Student: The target is a bacterial four helix bundle protein.

Target sequence: MGKLESYRDLEVWKVSMQLAREVYQSTEGMPKHELYGLTSQIRRASVSIPANIAEGYGRNYRKEYIQFLGIANGSLKELETLLLLAHDLDYIDDITNLMSLCESAGRLLNRLRQSLQRSTGSN

Starting minibinder: DEELEELLDNAEDPAELMLVLLLAVARGNTEIVRRAAKKLGLSPAMLSVYMSEEFAAGMKKFMSGGEISDEFAMDFFDRIRAAREEDEEEEEQ

The two are predicted to dock like this:
């Protein structure tokens, strides 16, 4: 199989995996009654990002890849919102590193999406 | 692993199941990997990607605080693409 066509695919996936690890670790101390509530929603959103990047990469068509990256971007925005809520509820003391990783993932994801849209004759 | 078992039993969302799968890979618990993969509906080709020794070693290093190397990520993406091509051929039949 061929090599990755863009360094950007690799970087966004790596950062999103780091984000998911940090989210898992940061949510371990949340109350047990949230395990199937807010904790589950946060963790789901965080893992959805790298999972959709990998899923889109496995597709042969650029349009499909762009669609999965859109889903990943939506999950990133959901995660940011849920982290702010968890902080506001005092479930997570310090979300600075998590929000910084979200910001990095978002920048990389947007650059990748823009690159792919330009290649398809964007308007 | 008792926490992973509980998470697996109650997980219905694909992303939650993927989280359990990845943690199980890092901990070397192949039984939980197979069970999570079954709930996810992963094809045999996709399961092989996650069951490989290379993936397990890389995930173990990563969960211990290490970085994901370019080589590991490239190999993973190559294997994902190959597994998807195999699955698409099967669907076309």
């Amino acid at each position: 199989m061929g090599k990755l066509e863009s360094y950007r695919d690799l970087e966004v996936w790596k950062v999103s995996m780091q984000l998911a690890r940090e989210v898992y670790q940061s949510t371990e101390g949340m109350p047990k009654h949230e395990l199937y509530g807010l904790t589950s929603q946060i963790r789901r959103a965080s893992v959805s990002i790298p999972a959709n990047i990998a899923e889109g990469y496995g597709r042969n068509y650029r349009k499909e890849y762009i669609q999965f990256l859109g889903i990943a971007n939506g999950s990133l925005k959901e995660l940011e919102t849920l982290l702010l809520l968890a902080h506001d509820l005092d479930y997570i003391d310090d979300i600075t590193n998590l929000m910084s990783l979200c910001e990095s993932a978002g920048r990389l994801l947007n650059r990748l999406r823009q690159s792919l849209q330009r290649s398809t004759g964007s308007n | 692993d008792e926490e992973l078992e509980e998470l697996l039993d109650n997980a219905e969302d694909p992303a939650e199941l993927m989280l359990v799968l990845l943690l199980a890979v890092a901990r070397g618990n192949t039984e939980i990997v197979r069970r999570a993969a079954k709930k996810l509906g992963l094809s045999p080709a996709m399961l092989s990607v996650y069951m490989s020794e290379e993936f397990a070693a890389g995930m173990k290093k990563f969960m211990s605080g290490g970085e994901i190397s370019d080589e590991f990520a490239m190999d993973f993406f190559d294997r994902i693409r190959a597994a998807r091509e195999e699955d698409e051929e099967e669907e076309e039949q």

Tutor: All structures and binding outcomes here come from computation, and none from measurement.

Student: What does I to V at position 80 of the binder do?

Tutor: It is predicted to be neutral, so the starting design remains the running best. In helix 6, isoleucine only grazes target A54 and G58, and valine grazes A54 and Y57. With so little contact, one carbon fewer probably matters little.

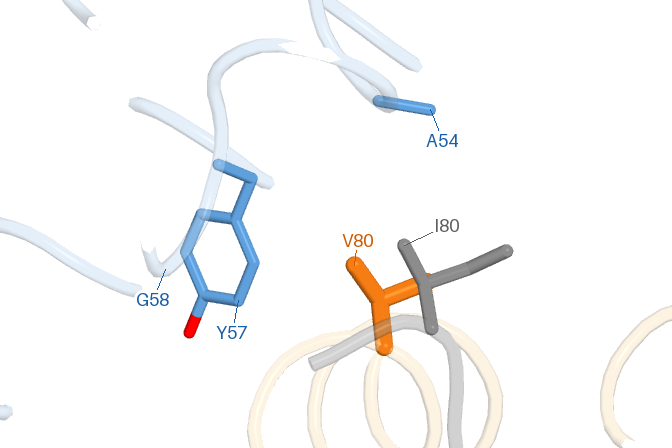
I to V at position 80, with the old side chain gray, the new one orange, and target A54, Y57 and G58 blue. The close-ups each come from a single predicted structure, whose polar contacts are dashed; the discussion ignores those that don't recur across predictions.

Student: What about K to R at position 39 with F to L at position 77?

Tutor: Predicted affinity increases, and this mutant becomes the running best. Position 39, in helix 3, has no lasting target contact either way. In helix 6, leucine keeps phenylalanine's packing against target W13 and Y57 but trades L4 and D9 for L10 and A54. Binder D78 gains a hydrogen bond to target Y57, and binder R81 packs against that ring. The smaller side chain may let the helix settle better, though neither edit is tested alone.

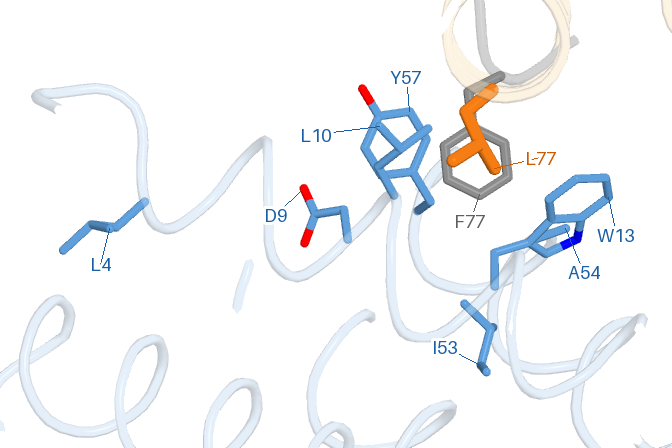
F to L at position 77, among target L4, D9, L10, W13, A54 and Y57.

Student: And F to R at position 72?

Tutor: The mutant is predicted to bind far worse. F72, in helix 6, just brushes target W13, and with arginine the binder has no reliable placement. That slight contact hardly explains the loss; perhaps the ring supports the binder's own fold.

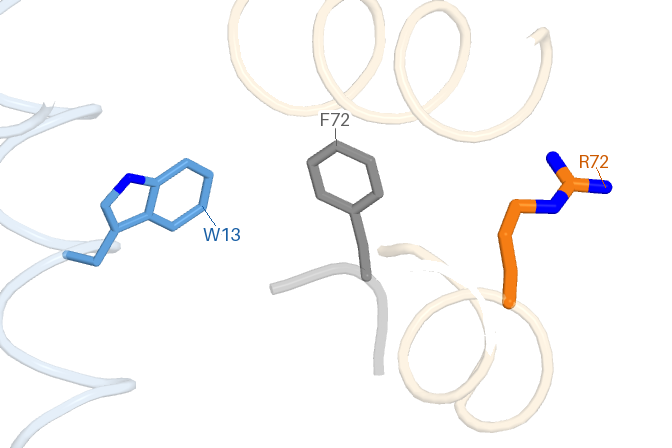
F to R at position 72 near target W13, with the mutant overlaid on the earlier pose.

Student: How does L to D at position 19 fare?

Tutor: It is predicted to be strongly deleterious. L19, in helix 2, rests against target R43 and V47, whereas the mutant yields no trustworthy complex. Burying a charge beside valine is probably costly, even with arginine nearby.

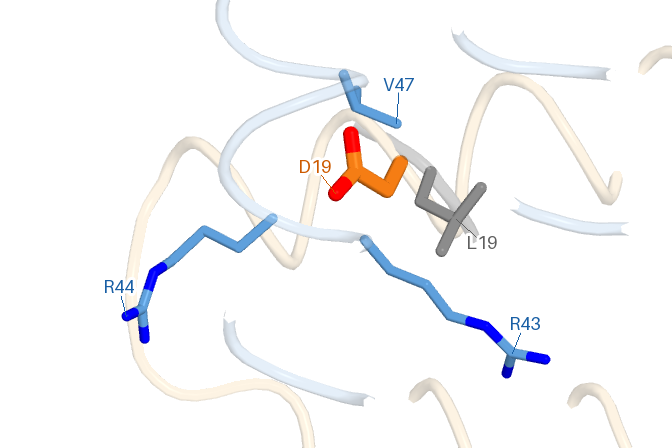
L to D at position 19, overlaid on the earlier pose beside target R43, R44 and V47.

Student: What follows from F to Y at position 62 with M to W at position 74?

Tutor: Predicted affinity decreases. In helix 5, F62 packs against target M17, Q18 and R21; tyrosine loses the Q18 packing but hydrogen bonds to the M17 and Q18 backbone. In helix 6, tryptophan adds target S6 and Y57 to methionine's L10 contact, while binder D78 loses its bond to Y57. The new contacts may not repay that disturbance, but the blame cannot be divided.

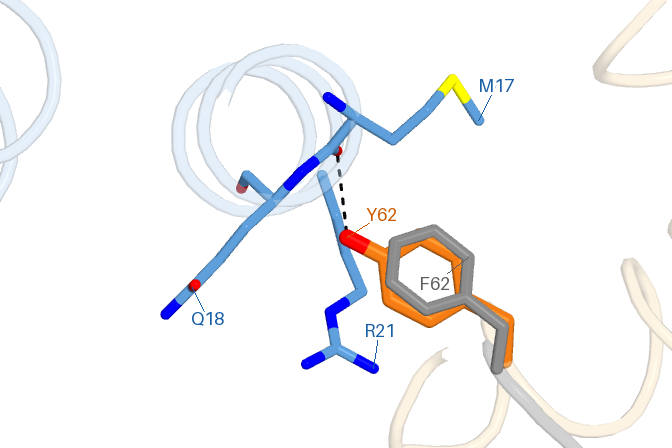
F to Y at position 62, with target M17, Q18 and R21.

Student: And L to F at position 23?

Tutor: This mutant is inferior to the running best by the score. Either side chain meets target Y24 from helix 2, but binder N10 loses its hydrogen bond and packing with target Y36, and binder A15 leaves target R44. The larger ring may nudge this side of the binder away.

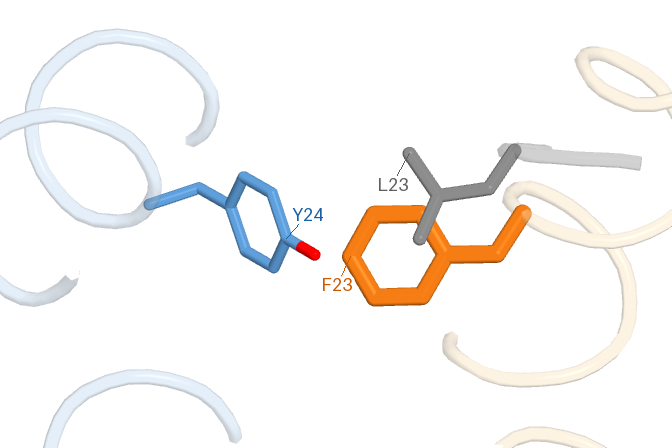
L to F at position 23, beside target Y24.

Student: What does F to I at position 76 do?

Tutor: It is predicted to destabilize the complex greatly. F76, in helix 6, lies against target W13, while isoleucine keeps no consistent target contact. A shorter, branched side chain apparently cannot replace the packing between two aromatic rings.

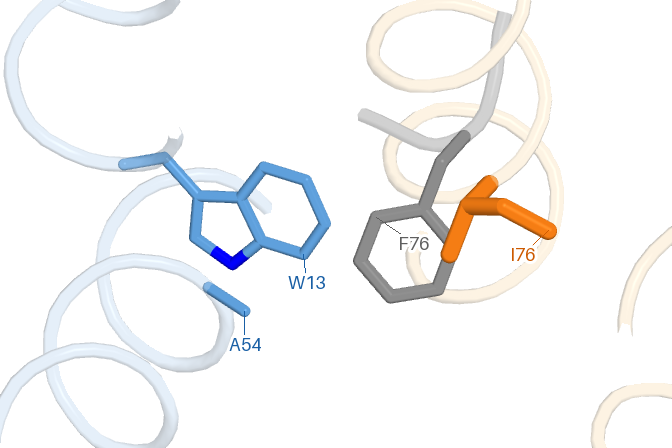
F to I at position 76, with target W13 and A54.

Student: How about L to S at position 19?

Tutor: The mutant is predicted to bind worse. Serine still touches target V47 and adds a hydrogen bond to Y24, but loses leucine's packing on R43. One polar bond seems a poor exchange for hydrophobic bulk.

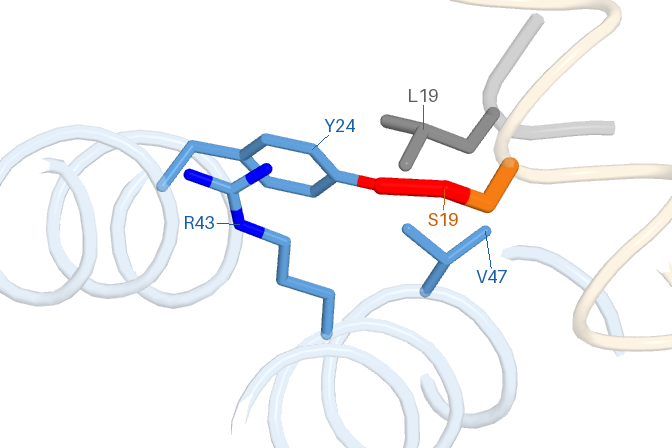
L to S at position 19, with target Y24, R43 and V47.

Student: And A to L at position 73 with R to F at position 84?

Tutor: Predicted affinity decreases sharply, and no dependable binding arrangement emerges. Both sit in helix 6. A73 nestles among target L10, W13 and K14, while R84 forms a salt bridge with target E55 and touches G58. Leucine may overfill a tight space and phenylalanine cannot pair with a charge, so either could contribute.

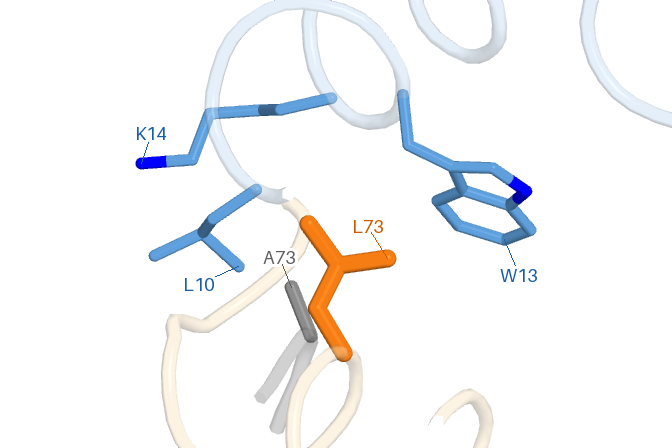
A to L at position 73, among target L10, W13 and K14.

Student: What about D to W at position 13 with A to I at position 73?

Tutor: The pair is far inferior by the score. At loop position 13, tryptophan keeps aspartate's packing against target R44 but forfeits the salt bridge. Isoleucine touches the same target residues as alanine, yet binder I68 loses target K14. Crowding at 73 would fit both mutants there, although neither isolates it.

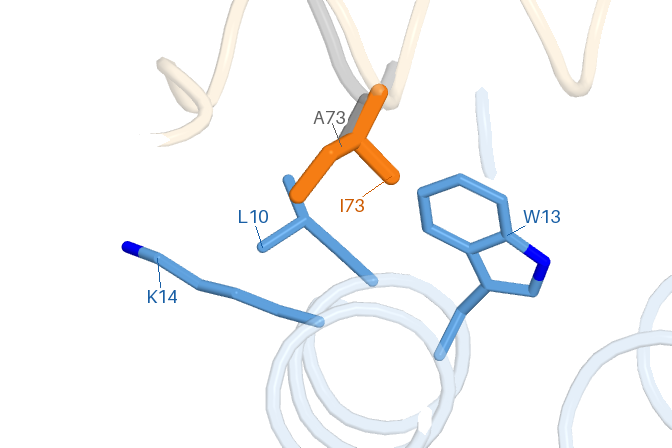
A to I at position 73, with target L10, W13 and K14.

Student: And E to H at position 3 with M to R at position 74?

Tutor: Together they are predicted to be beneficial, and both enter the running best. In helix 1, E3 has no stable target contact, and histidine only skims target L35. Arginine packs against target L10 as methionine does, presumably through its long hydrocarbon stem. These contacts do not show why the pair helps, or which edit matters.

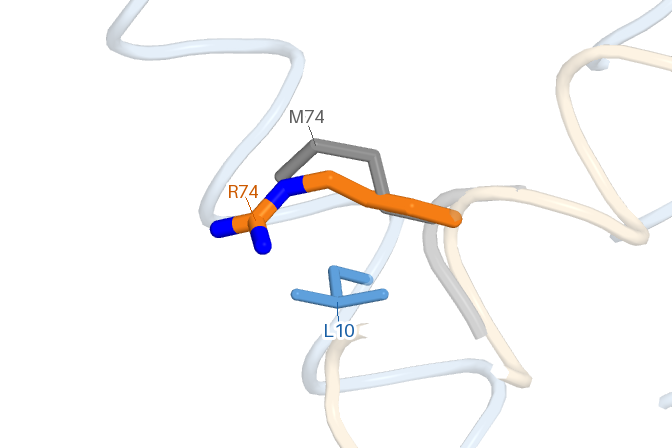
M to R at position 74, beside target L10.

Student: What comes of E to D at position 16?

Tutor: It is predicted to stabilize the complex and is carried forward. In helix 2, glutamate hydrogen bonds to target S40 and leans on R44; aspartate instead forms a salt bridge with R44. The shorter side chain seems to place the same charge more usefully. Binder M63 also gains packing against target R21.

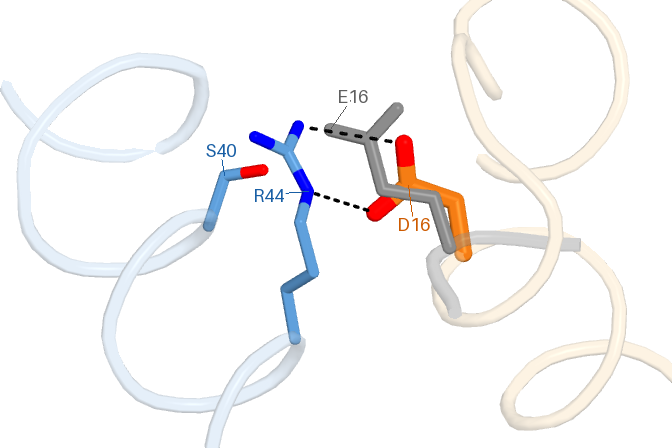
E to D at position 16, with target S40 and R44.

Student: How about I to A at position 68 with F to Y at position 72?

Tutor: This mutant is predicted to bind much worse, and its placement on the target is uncertain. I68 reaches from a loop onto target W13, K14 and M17, a patch alanine probably cannot cover. The hydroxyl added at 72, where phenylalanine scarcely meets target W13, could also contribute.

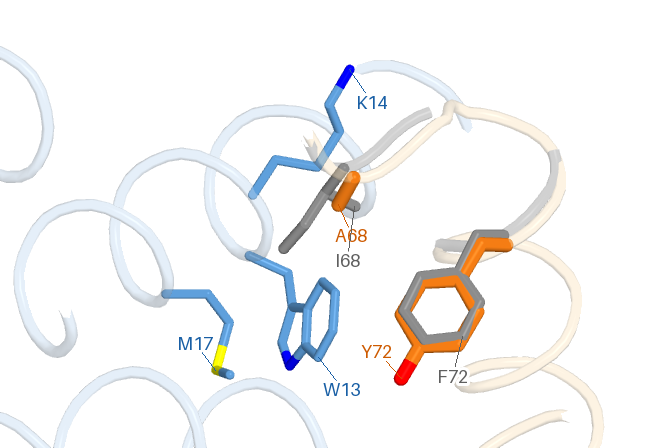
I to A at position 68 and F to Y at position 72, with target W13, K14 and M17.

Student: And L to I at position 21?

Tutor: Predicted affinity is essentially unchanged, so the running best keeps leucine. Neither residue engages the target consistently from this helix 2 position, and their similar size and hydrophobicity probably suit the binder equally.

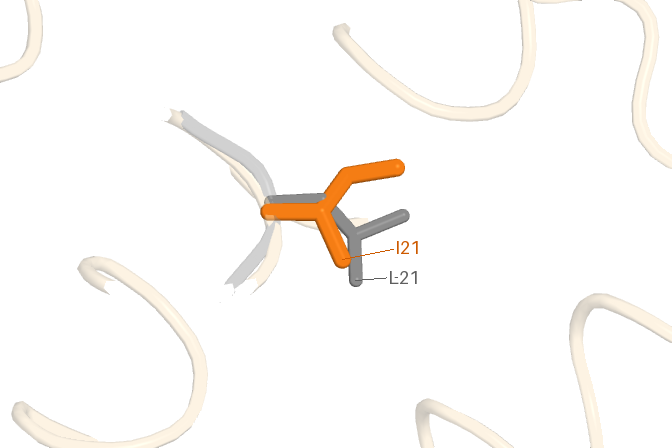
L to I at position 21, with no target residue close enough to draw.

Student: What about R to A at position 81 with R to F at position 84?

Tutor: These helix 6 edits are predicted to be deleterious. Alanine still touches target Y57 but loses arginine's hydrogen bond to its backbone. Phenylalanine lies against target E55 and G58 without the salt bridge. Packing alone seems insufficient here, though the two losses cannot be separated.

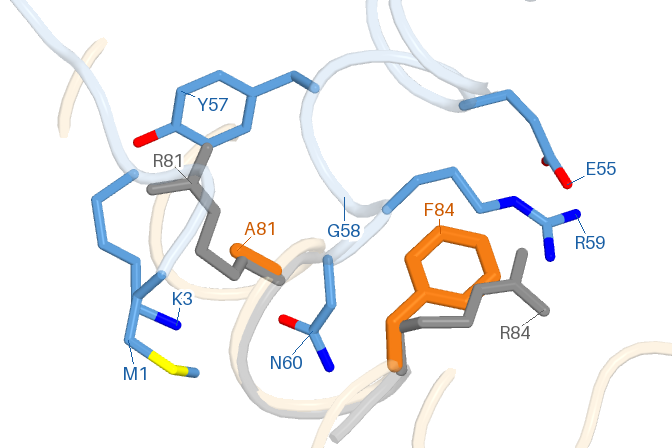
R to A at position 81 and R to F at position 84, near target E55, Y57, G58, R59 and N60.

Student: And E to Y at position 12 with L to A at position 19?

Tutor: There is a large decrease in predicted affinity. Loop position 12 has no persistent target contact before or after. L19 covers target Y24, R43 and V47 in the running best, but alanine reaches only V47. Binder L23 and M63 also lose target Y24 and R21, respectively. Losing leucine is the likelier cause, given the other mutants at 19, but tyrosine may contribute.

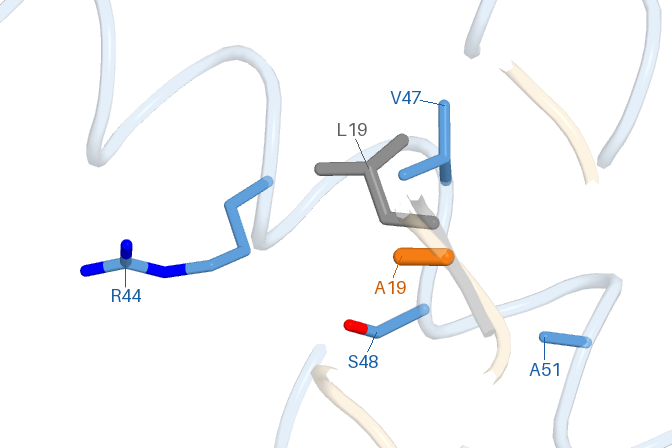
L to A at position 19 near target R44, V47, S48 and A51, with the old binder overlaid on the new pose.

Student: What does N to H at position 10 do?

Tutor: It is about level by the score and is not kept. From helix 1, histidine hydrogen bonds to and packs against target Y36 just as asparagine does. Binder M63 loses target R21 at no evident cost.

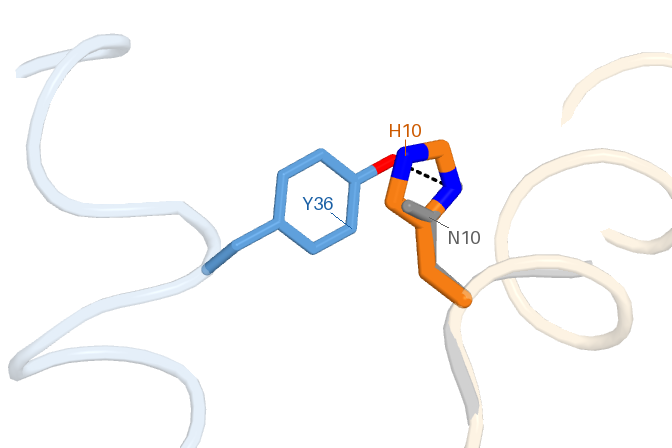
N to H at position 10, beside target Y36.

Student: Which design is best overall?

Tutor: The one combining E to H at position 3, E to D at position 16, K to R at position 39, M to R at position 74 and F to L at position 77. It is far superior to the start by the score, with a confidently predicted interface.

Final sequence: DEHLEELLDNAEDPADLMLVLLLAVARGNTEIVRRAAKRLGLSPAMLSVYMSEEFAAGMKKFMSGGEISDEFARDFLDRIRAAREEDEEEEEQ

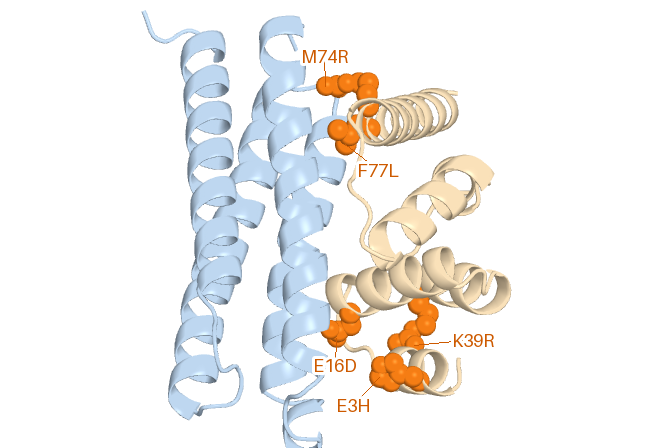
The whole final complex, with the target pale blue, the binder pale orange and side chains that differ from the start as orange spheres.

Student: What does this target want from a binder?

Tutor: The predictions favor hydrophobic side chains of fitting size on two patches. Around target L10, W13, M17 and Y57, that means an aromatic ring at binder 76 and, judging from paired edits, isoleucine at 68, alanine at 73 and leucine at 77. Against target Y24, R43 and V47, it means leucines at binder 19 and 23.

Around these patches they favor polar partners: aspartate at binder 16 for target R44, a hydrogen bonding residue at 10 for target Y36, and probably arginines at 81 and 84 for the target's Y57 backbone and E55. They disfavor small or charged residues at binder 19, phenylalanine at 23, arginine at 72, isoleucine at 76 and, less certainly, extra bulk at 73.